# A nanobody against a Micromonosporaceae CAP domain protein

The starting design is a nanobody of 118 residues, modelled with its CDR2, its CDR3 and the adjoining framework against a CAP domain-containing protein from Micromonosporaceae. Every structure and outcome here reflects how a predictive model sees the interface, and none comes from an experiment.

Target sequence: MTENKALTAAARTHSAWMAQTGTFSHTGNAGSNFVARAKAAGYAKPSAENIAYGYRTADTVVQGWMNSTGHRTNILNCKSTTVGVGVVFSASGTPYYTQDFGF

Starting nanobody: QVQLVETGGGLVQPGGSLKLSCAASGSDFTFDNMGWYRQAPGKQRELVATMLPGGIIYSEDSVKGRFTISRDNAKNTVYLQMNSLKPEDTAVYYCNAFNEDYPDEQYWGQGTQVTVSS

Co-folded model of the target and the binder:
Amino acid sequence: MTENKALTAAARTHSAWMAQTGTFSHTGNAGSNFVARAKAAGYAKPSAENIAYGYRTADTVVQGWMNSTGHRTNILNCKSTTVGVGVVFSASGTPYYTQDFGF
Amino acid sequence: QVQLVETGGGLVQPGGSLKLSCAASGSDFTFDNMGWYRQAPGKQRELVATMLPGGIIYSEDSVKGRFTISRDNAKNTVYLQMNSLKPEDTAVYYCNAFNEDYPDEQYWGQGTQVTVSS
Repeated sequence: MTENKALTAAARTHSAWMAQTGTFSHTGNAGSNFVARAKAAGYAKPSAENIAYGYRTADTVVQGWMNSTGHRTNILNCKSTTVGVGVVFSASGTPYYTQDFGF
Repeated sequence: QVQLVETGGGLVQPGGSLKLSCAASGSDFTFDNMGWYRQAPGKQRELVATMLPGGIIYSEDSVKGRFTISRDNAKNTVYLQMNSLKPEDTAVYYCNAFNEDYPDEQYWGQGTQVTVSS
């Protein structure tokens, strides 16, 4: 799976929105879903999204996603060829993570 | 219908302690995320402490070492032990619960007031 800059930008933007608003949700700015955010960032075929908050390191967030059936399925989906990850800390120091996948 | 009910708020002097409780009812399952937020007047709601899946605990740096989160699965209840309270801890404290696979289906309590004042 290869890093994609458009998916990374979409993921970082959503993490920034979650960190700014304190809202932990797949629904983001202006009611957007991950498909709309990825397409707005220039990626045509988004496949899935994982989010997390509160994990202090990238290794622990990945472990948390792998221990969740739905999140693990998104990571292991062999039809996804690309990925982008964004983390943004809120003003109070809470990390918000977004992981977007693409076909 | 899931309901979260907070108790244990009140008025306390600086340096004092309070223990908040949040009992969840109306659910046949245990939430894998349970935690506490607070909102002071004129400020955004902020995460205070949460229990993440696998028993992992996150606390904001400003409360680390003073606040301890715990839960009793048999009672479907989460607690926040607040020690060494400061005036800046004054806020309405809200209980939050959800399943990490479905973060858009979150549940919130009505809030309990904590006031730290001499």

Residues are numbered sequentially along each chain, not by an antibody scheme. The nanobody's L47, T50, L52, I56 and Y58 cover a target stretch running from Y53 to R56, along with nearby T94. Its CDR3 lies against the target's F24 to H26 loop and I51, and reaches S68 and H71. Each variant is compared with the parent sequence, meaning the best design so far. Mutations are always in the nanobody.

## The end of CDR2

Y58→S is predicted to be tolerated, with no real change. In the parent, this CDR2 tyrosine packs against the target's G54, R56 and T94 and hydrogen-bonds to T94. Serine gives up R56 and T94, but stays against G54 and hydrogen-bonds to its backbone. The new polar contact may offset the loss of the ring. With nothing gained overall, the parent keeps Y58.

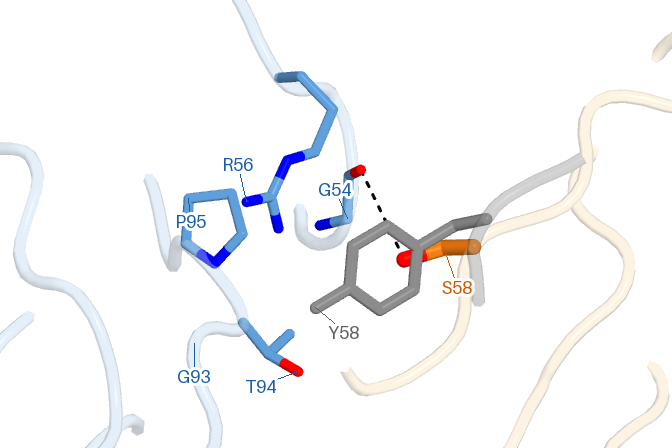
Y58→S near target G54, R56 and T94, with the old side chain in gray, the new one in orange and target residues in blue. In every panel, a dashed line is a polar contact in that particular model; some don't hold up in repeat predictions, and the text doesn't count them.

## CDR3 along the F24 loop

With D104→Q, predicted affinity is lower. The CDR3 aspartate hydrogen-bonds to the target's S25 and to the backbone of H26, whereas the glutamine variant has no reliable pose from which to read contacts. Glutamine is longer and uncharged, so it may fit poorly where a short carboxylate meets the loop. D104 stays.

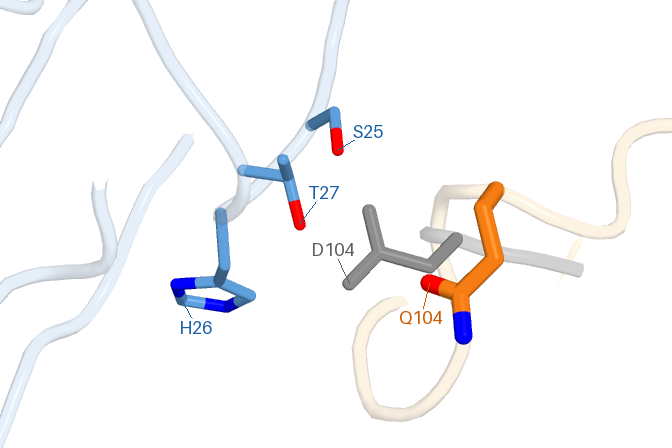
D104→Q beside target S25, H26 and T27.

The calculation disfavors Q106→F. This CDR3 glutamine hydrogen-bonds to the backbone of the target's F24, which a phenylalanine side chain cannot do. The variant is not placed with confidence, but the result suggests that the polar contact is worth more here than another ring near F24. It is not kept.

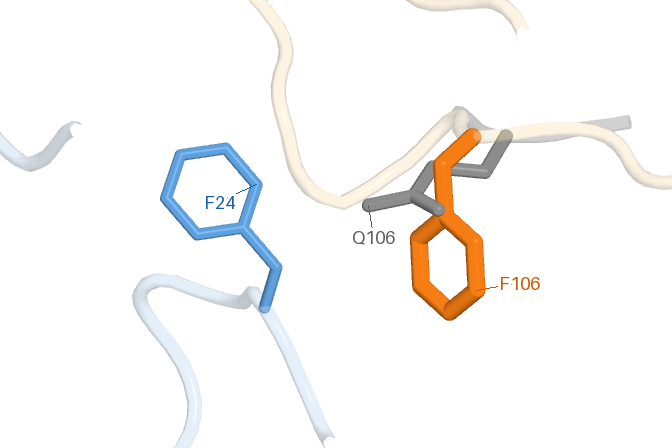
Q106→F beside target F24.

F98→Y weakens the modelled interaction. The phenylalanine, also in CDR3, packs against the target's F24 and Y53. Tyrosine adds only a hydroxyl, yet the pose becomes uncertain. One possibility is that this aromatic setting offers the hydroxyl neither room nor a partner, and the parent retains F98.

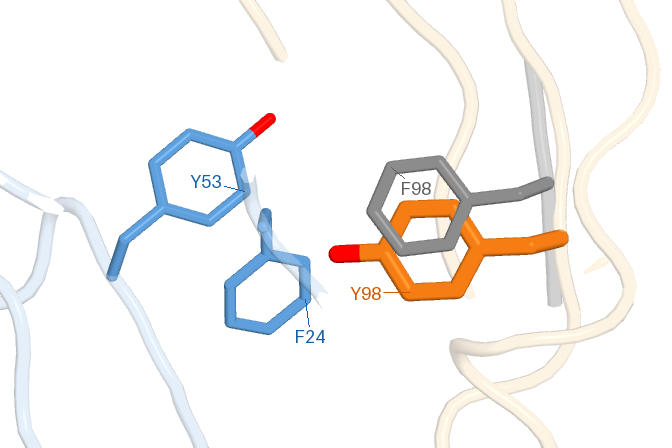
F98→Y with target F24 and Y53.

## The surface around G54 and T94

Y58→E is predicted to be damaging. The tyrosine's contacts with the target's G54, R56 and T94 give way to an unresolved binding mode. A salt bridge to R56 might seem plausible, but nothing supports one. Since serine is tolerated here, the trouble probably lies with the charge or shape of glutamate more than with losing the ring. Y58 remains.

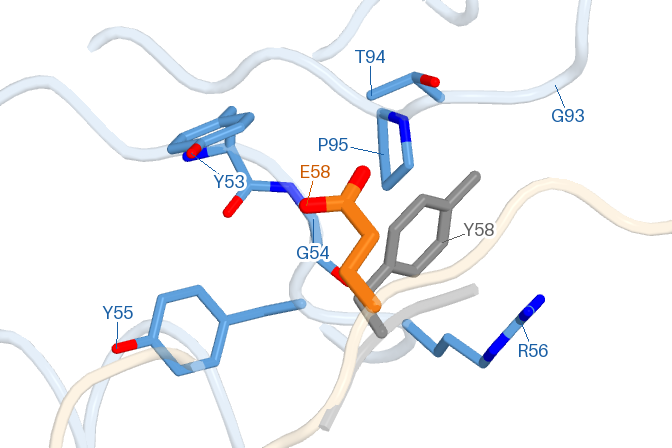
Y58→E laid onto the earlier design's pose, near target G54, R56 and T94.

## CDR3 against H71

For E100→V, predicted affinity is higher. The CDR3 glutamate only packs against the target's H71, while valine both packs there and hydrogen-bonds to it through its own backbone. Elsewhere, the nanobody's N33 gains a hydrogen bond to target Y53, and its S59 loses a backbone hydrogen bond to target R56. A compact nonpolar side chain may suit this spot because it spares the cost of drawing a carboxylate out of water. V100 enters the parent sequence.

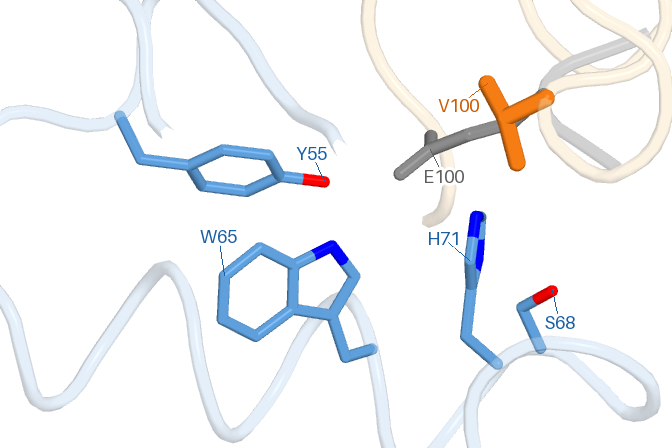
E100→V with target Y55, W65, S68 and H71.

## Around the target's Y53

T50→Y makes the modelled interaction much weaker. The CDR2 threonine packs against the target's Y53 and hydrogen-bonds to it, and the tyrosine variant yields no dependable pose. Tyrosine also carries a hydroxyl, but at the far end of a bulky ring, which probably crowds the space that Y53 occupies. The mutation is dropped.

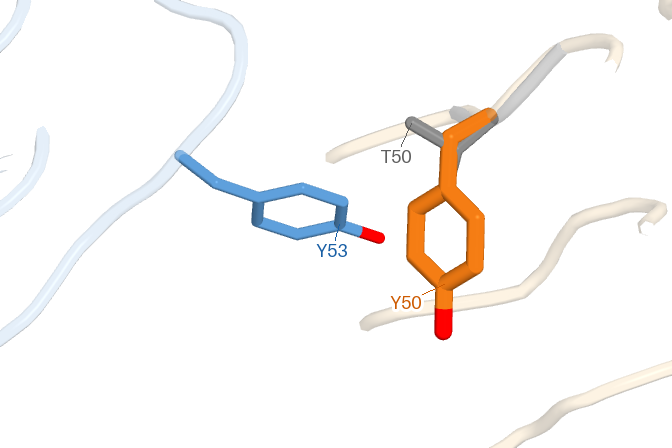
T50→Y laid onto the earlier design's pose, beside target Y53.

N33→D is strongly disfavored by the calculation. In the parent, this CDR1 asparagine hydrogen-bonds to the target's Y53. Aspartate has almost the same shape, yet the complex can no longer be modelled confidently. The likely cost is the added negative charge or the loss of the amide's ability to donate a hydrogen bond, so N33 is retained.

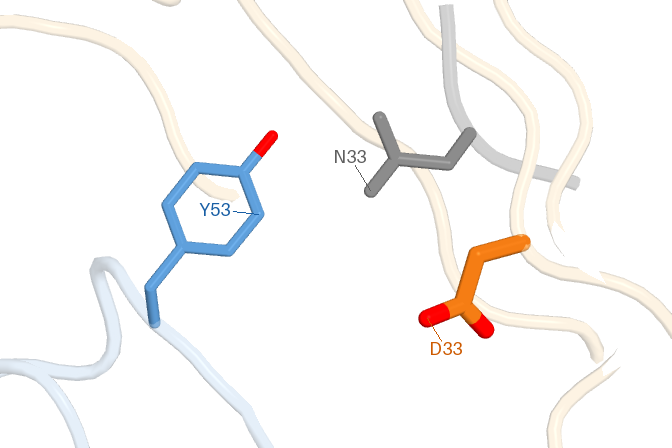
N33→D beside target Y53.

Predicted affinity falls sharply with L52→G. The CDR2 leucine lies across the target's Y53, G54 and Y55, and without it no clear pose emerges. Glycine removes the whole nonpolar side chain and makes the backbone more flexible, either of which could undermine this patch. The parent keeps its leucine.

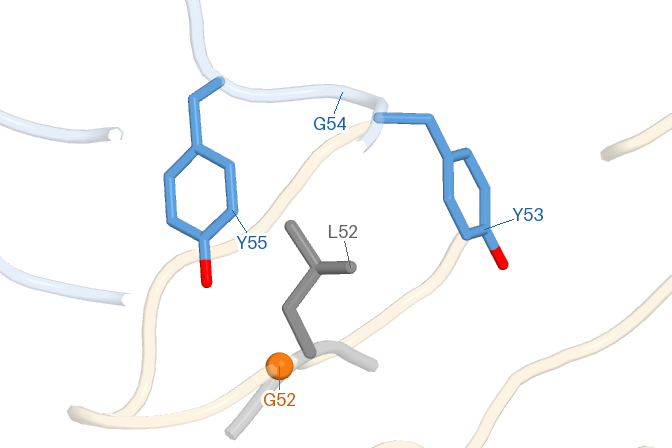
L52→G against target Y53, G54 and Y55.

## The patch formed by F24, H26 and I51

P103→Y is predicted to be very damaging. This CDR3 proline nestles against the target's F24, H26 and I51, while the variant's placement is uncertain. Proline offers a compact nonpolar ring and also restricts the backbone. Tyrosine may be too large for the patch, and may let the loop lose its shape. P103 stays.

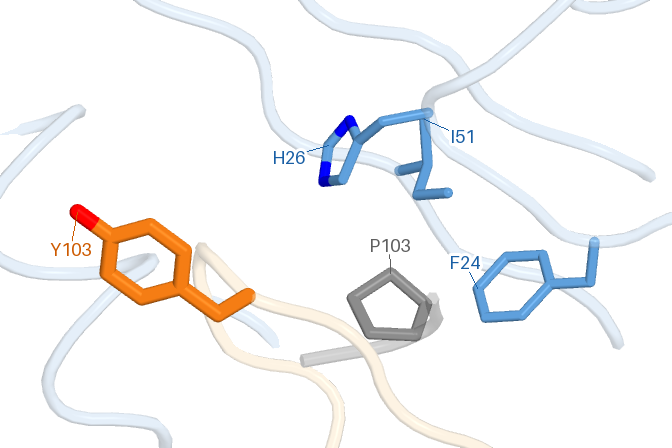
P103→Y laid onto the earlier design's pose, with target F24, H26 and I51.

## CDR2 across Y53 to Y55

With L52→F, the modelled interaction gets far weaker. Phenylalanine is hydrophobic like leucine, but there is no trustworthy pose to show it taking over the packing on the target's Y53, G54 and Y55. Together with the glycine result, this suggests that shape matters here as well as hydrophobicity. L52 is unchanged.

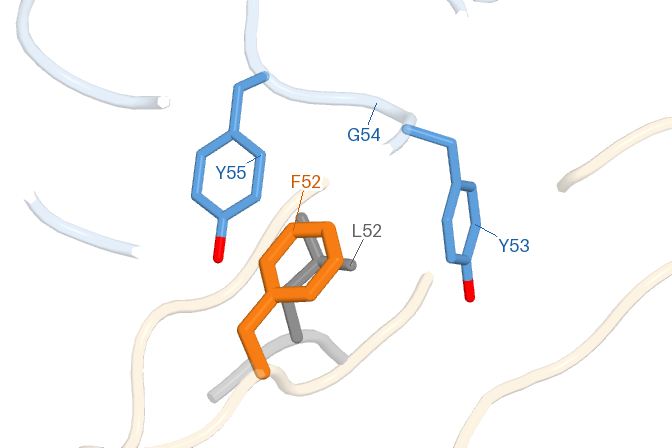
L52→F against target Y53, G54 and Y55.

T50→S is predicted to be advantageous. Serine packs on the target's Y53 and hydrogen-bonds to it just as threonine does, so the contacts alone do not explain the gain. Shedding a methyl group may ease a tight fit, which would agree with the poor showing of tyrosine at this position. The parent sequence now carries S50 and V100.

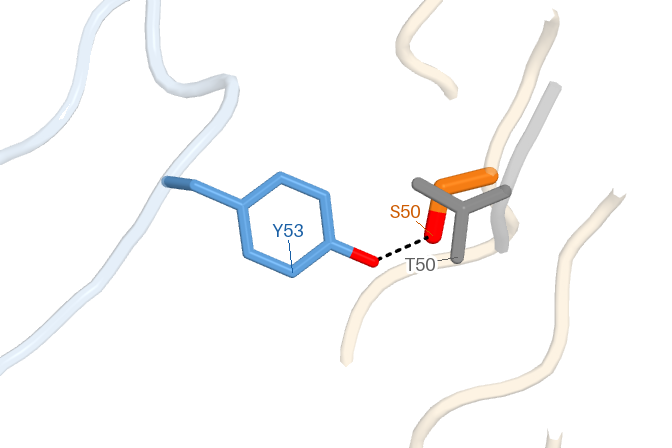
T50→S beside target Y53.

The calculation weighs heavily against P53→S. The nanobody's P53, in CDR2, only grazes the target's Y55, yet the serine variant has no convincing pose. So light a contact hardly accounts for the loss. The proline may instead hold the turn that positions its neighbor L52, and it is kept.

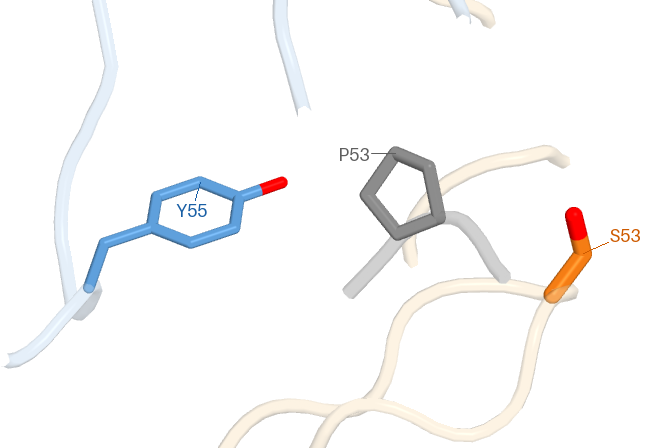
P53→S laid onto the earlier design's pose, near target Y55.

## The H71 contact

V100→E, which restores the starting residue, gives a much lower predicted affinity. Here glutamate retains both the packing and the backbone hydrogen bond to the target's H71. Elsewhere, the nanobody's D61 regains a salt bridge with target R56, and its Y58 loses a hydrogen bond to the backbone of target T94.

The local contacts do not explain so large a drop. Because glutamate also makes the backbone bond here, valine's advantage more plausibly comes from its compact, uncharged side chain. V100 remains in the parent.

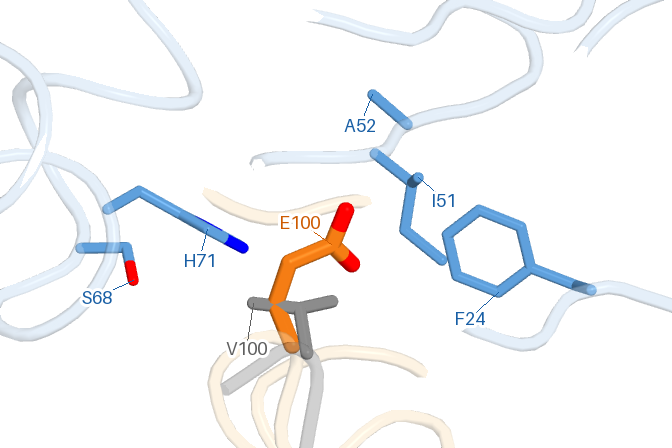
V100→E with target F24, I51, A52, S68 and H71.

## Nonpolar contacts in CDR2 and CDR3

L52→Y is strongly disfavored. As with phenylalanine, the leucine's packing on the target's Y53, G54 and Y55 is exchanged for an ill-defined pose. Adding a hydroxyl does not rescue the ring, which suggests that a flat, bulky side chain fits this surface poorly. The variant is set aside.

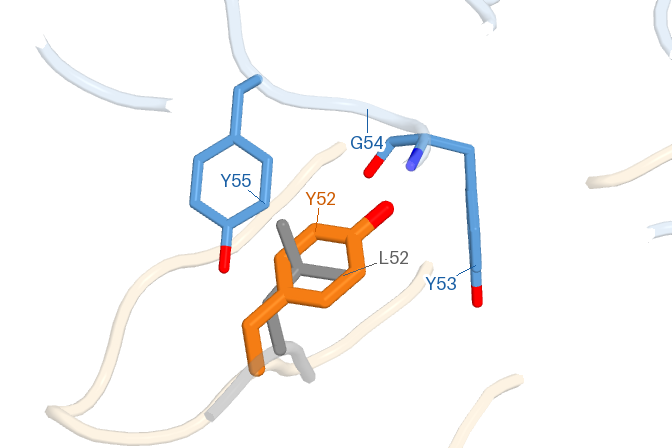
L52→Y laid onto the earlier design's pose, against target Y53, G54 and Y55.

Under L52→A, predicted affinity is again far lower. Alanine's methyl group is probably too short to span the target's Y53 to Y55 as leucine does, and the model cannot settle on a placement. Alanine is less flexible than glycine, so missing packing is the simpler explanation for both. With smaller and larger replacements faring badly, L52 stays.

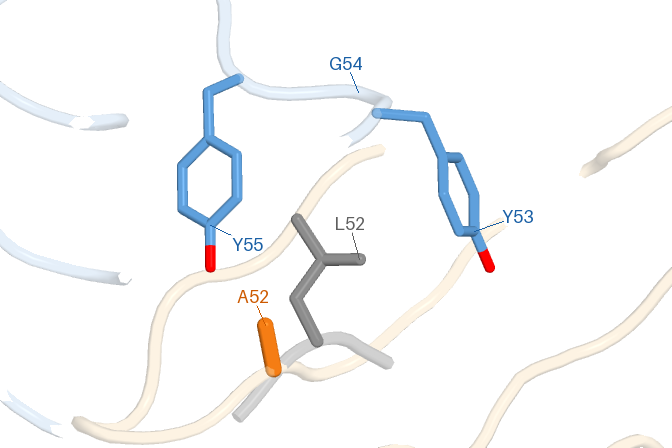
L52→A against target Y53, G54 and Y55.

P103→Y, now made in the parent that carries S50, greatly weakens the modelled interaction. The proline's contacts with the target's F24, H26 and I51 once more give way to a doubtful pose. The same result in both backgrounds points to a local problem of bulk or loop shape, and proline is retained.

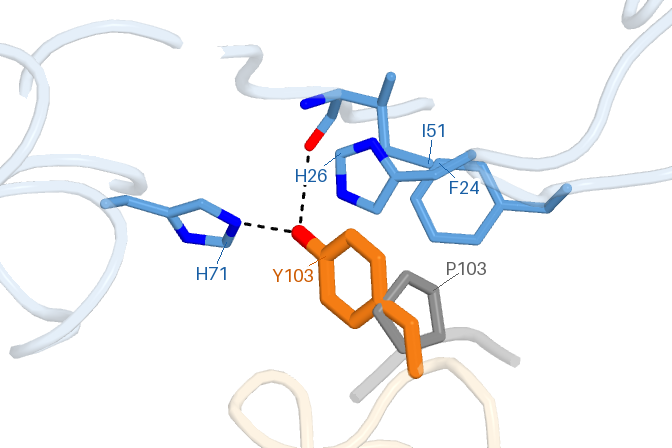
P103→Y with target F24, H26, I51 and H71.

## CDR2 beside T94

Y58→H is favored by the calculation. In this parent, tyrosine packs on the target's G54 and T94 and hydrogen-bonds to both the side chain and the backbone of T94. Histidine keeps the packing and the side-chain bond but loses the backbone one, while the nanobody's D61 gains packing against target S92.

The contacts do not fully explain the improvement, though a smaller polar ring may let the neighboring framework settle closer. Serine, tyrosine and histidine can all donate a hydrogen bond, which may be what separates them from glutamate here. H58 is carried forward.

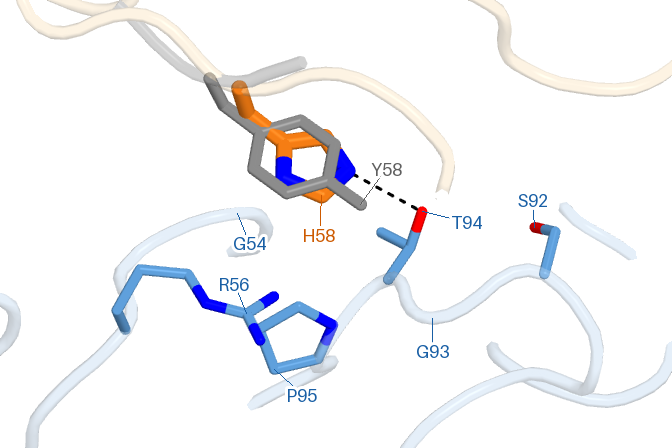
Y58→H among target G54, R56, S92 and T94.

## What the target asks of a binder

The best design overall combines T50→S, Y58→H and E100→V. Its predicted affinity is far higher than that of the starting design, although the modelled interface is only moderately confident.

Final nanobody: QVQLVETGGGLVQPGGSLKLSCAASGSDFTFDNMGWYRQAPGKQRELVASMLPGGIIHSEDSVKGRFTISRDNAKNTVYLQMNSLKPEDTAVYYCNAFNVDYPDEQYWGQGTQVTVSS

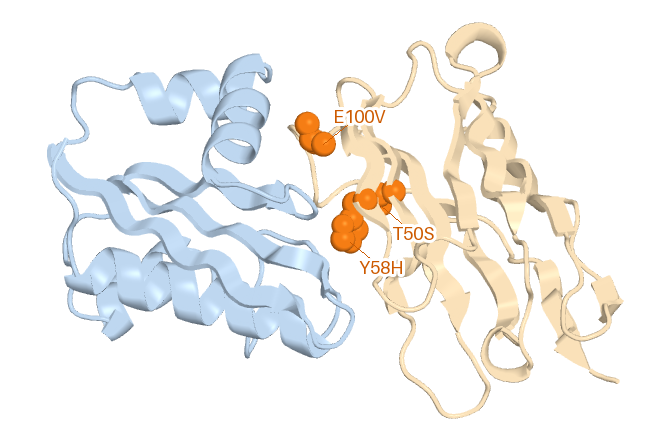
The final complex, with the target in pale blue, the nanobody in pale orange and the side chains that differ from the start as orange spheres.

The target's Y53 is the apparent hub, contacted by the nanobody's N33, L47, S50 and L52. The predictions favor a neutral amide at nanobody position 33, a small hydroxyl side chain at 50, and leucine at 52 to lie across the target's Y53 to Y55, with proline next to it at 53. At 58 they prefer histidine, which packs on target G54 and hydrogen-bonds to T94, although serine and tyrosine are workable.

In CDR3, the predictions favor nonpolar residues of the right size: F98 against target F24, V100 against H71, and P103 against F24, H26 and I51. They also favor keeping the polar D104 and Q106, which hydrogen-bond to the target's S25 and F24 backbone. The nanobody's D101 and its framework contacts near target T21 and S92 also belong to the final interface, but no variant tests them.

The calculations argue against negative charge at nanobody positions 33, 58 and 100, against new aromatic rings at 50, 52, 103 and 106, and against adding a hydroxyl to F98. They also discourage shrinking L52 or giving up the prolines at 53 and 103. On this target, the predictions favor modest trims in size or charge that preserve the existing packing.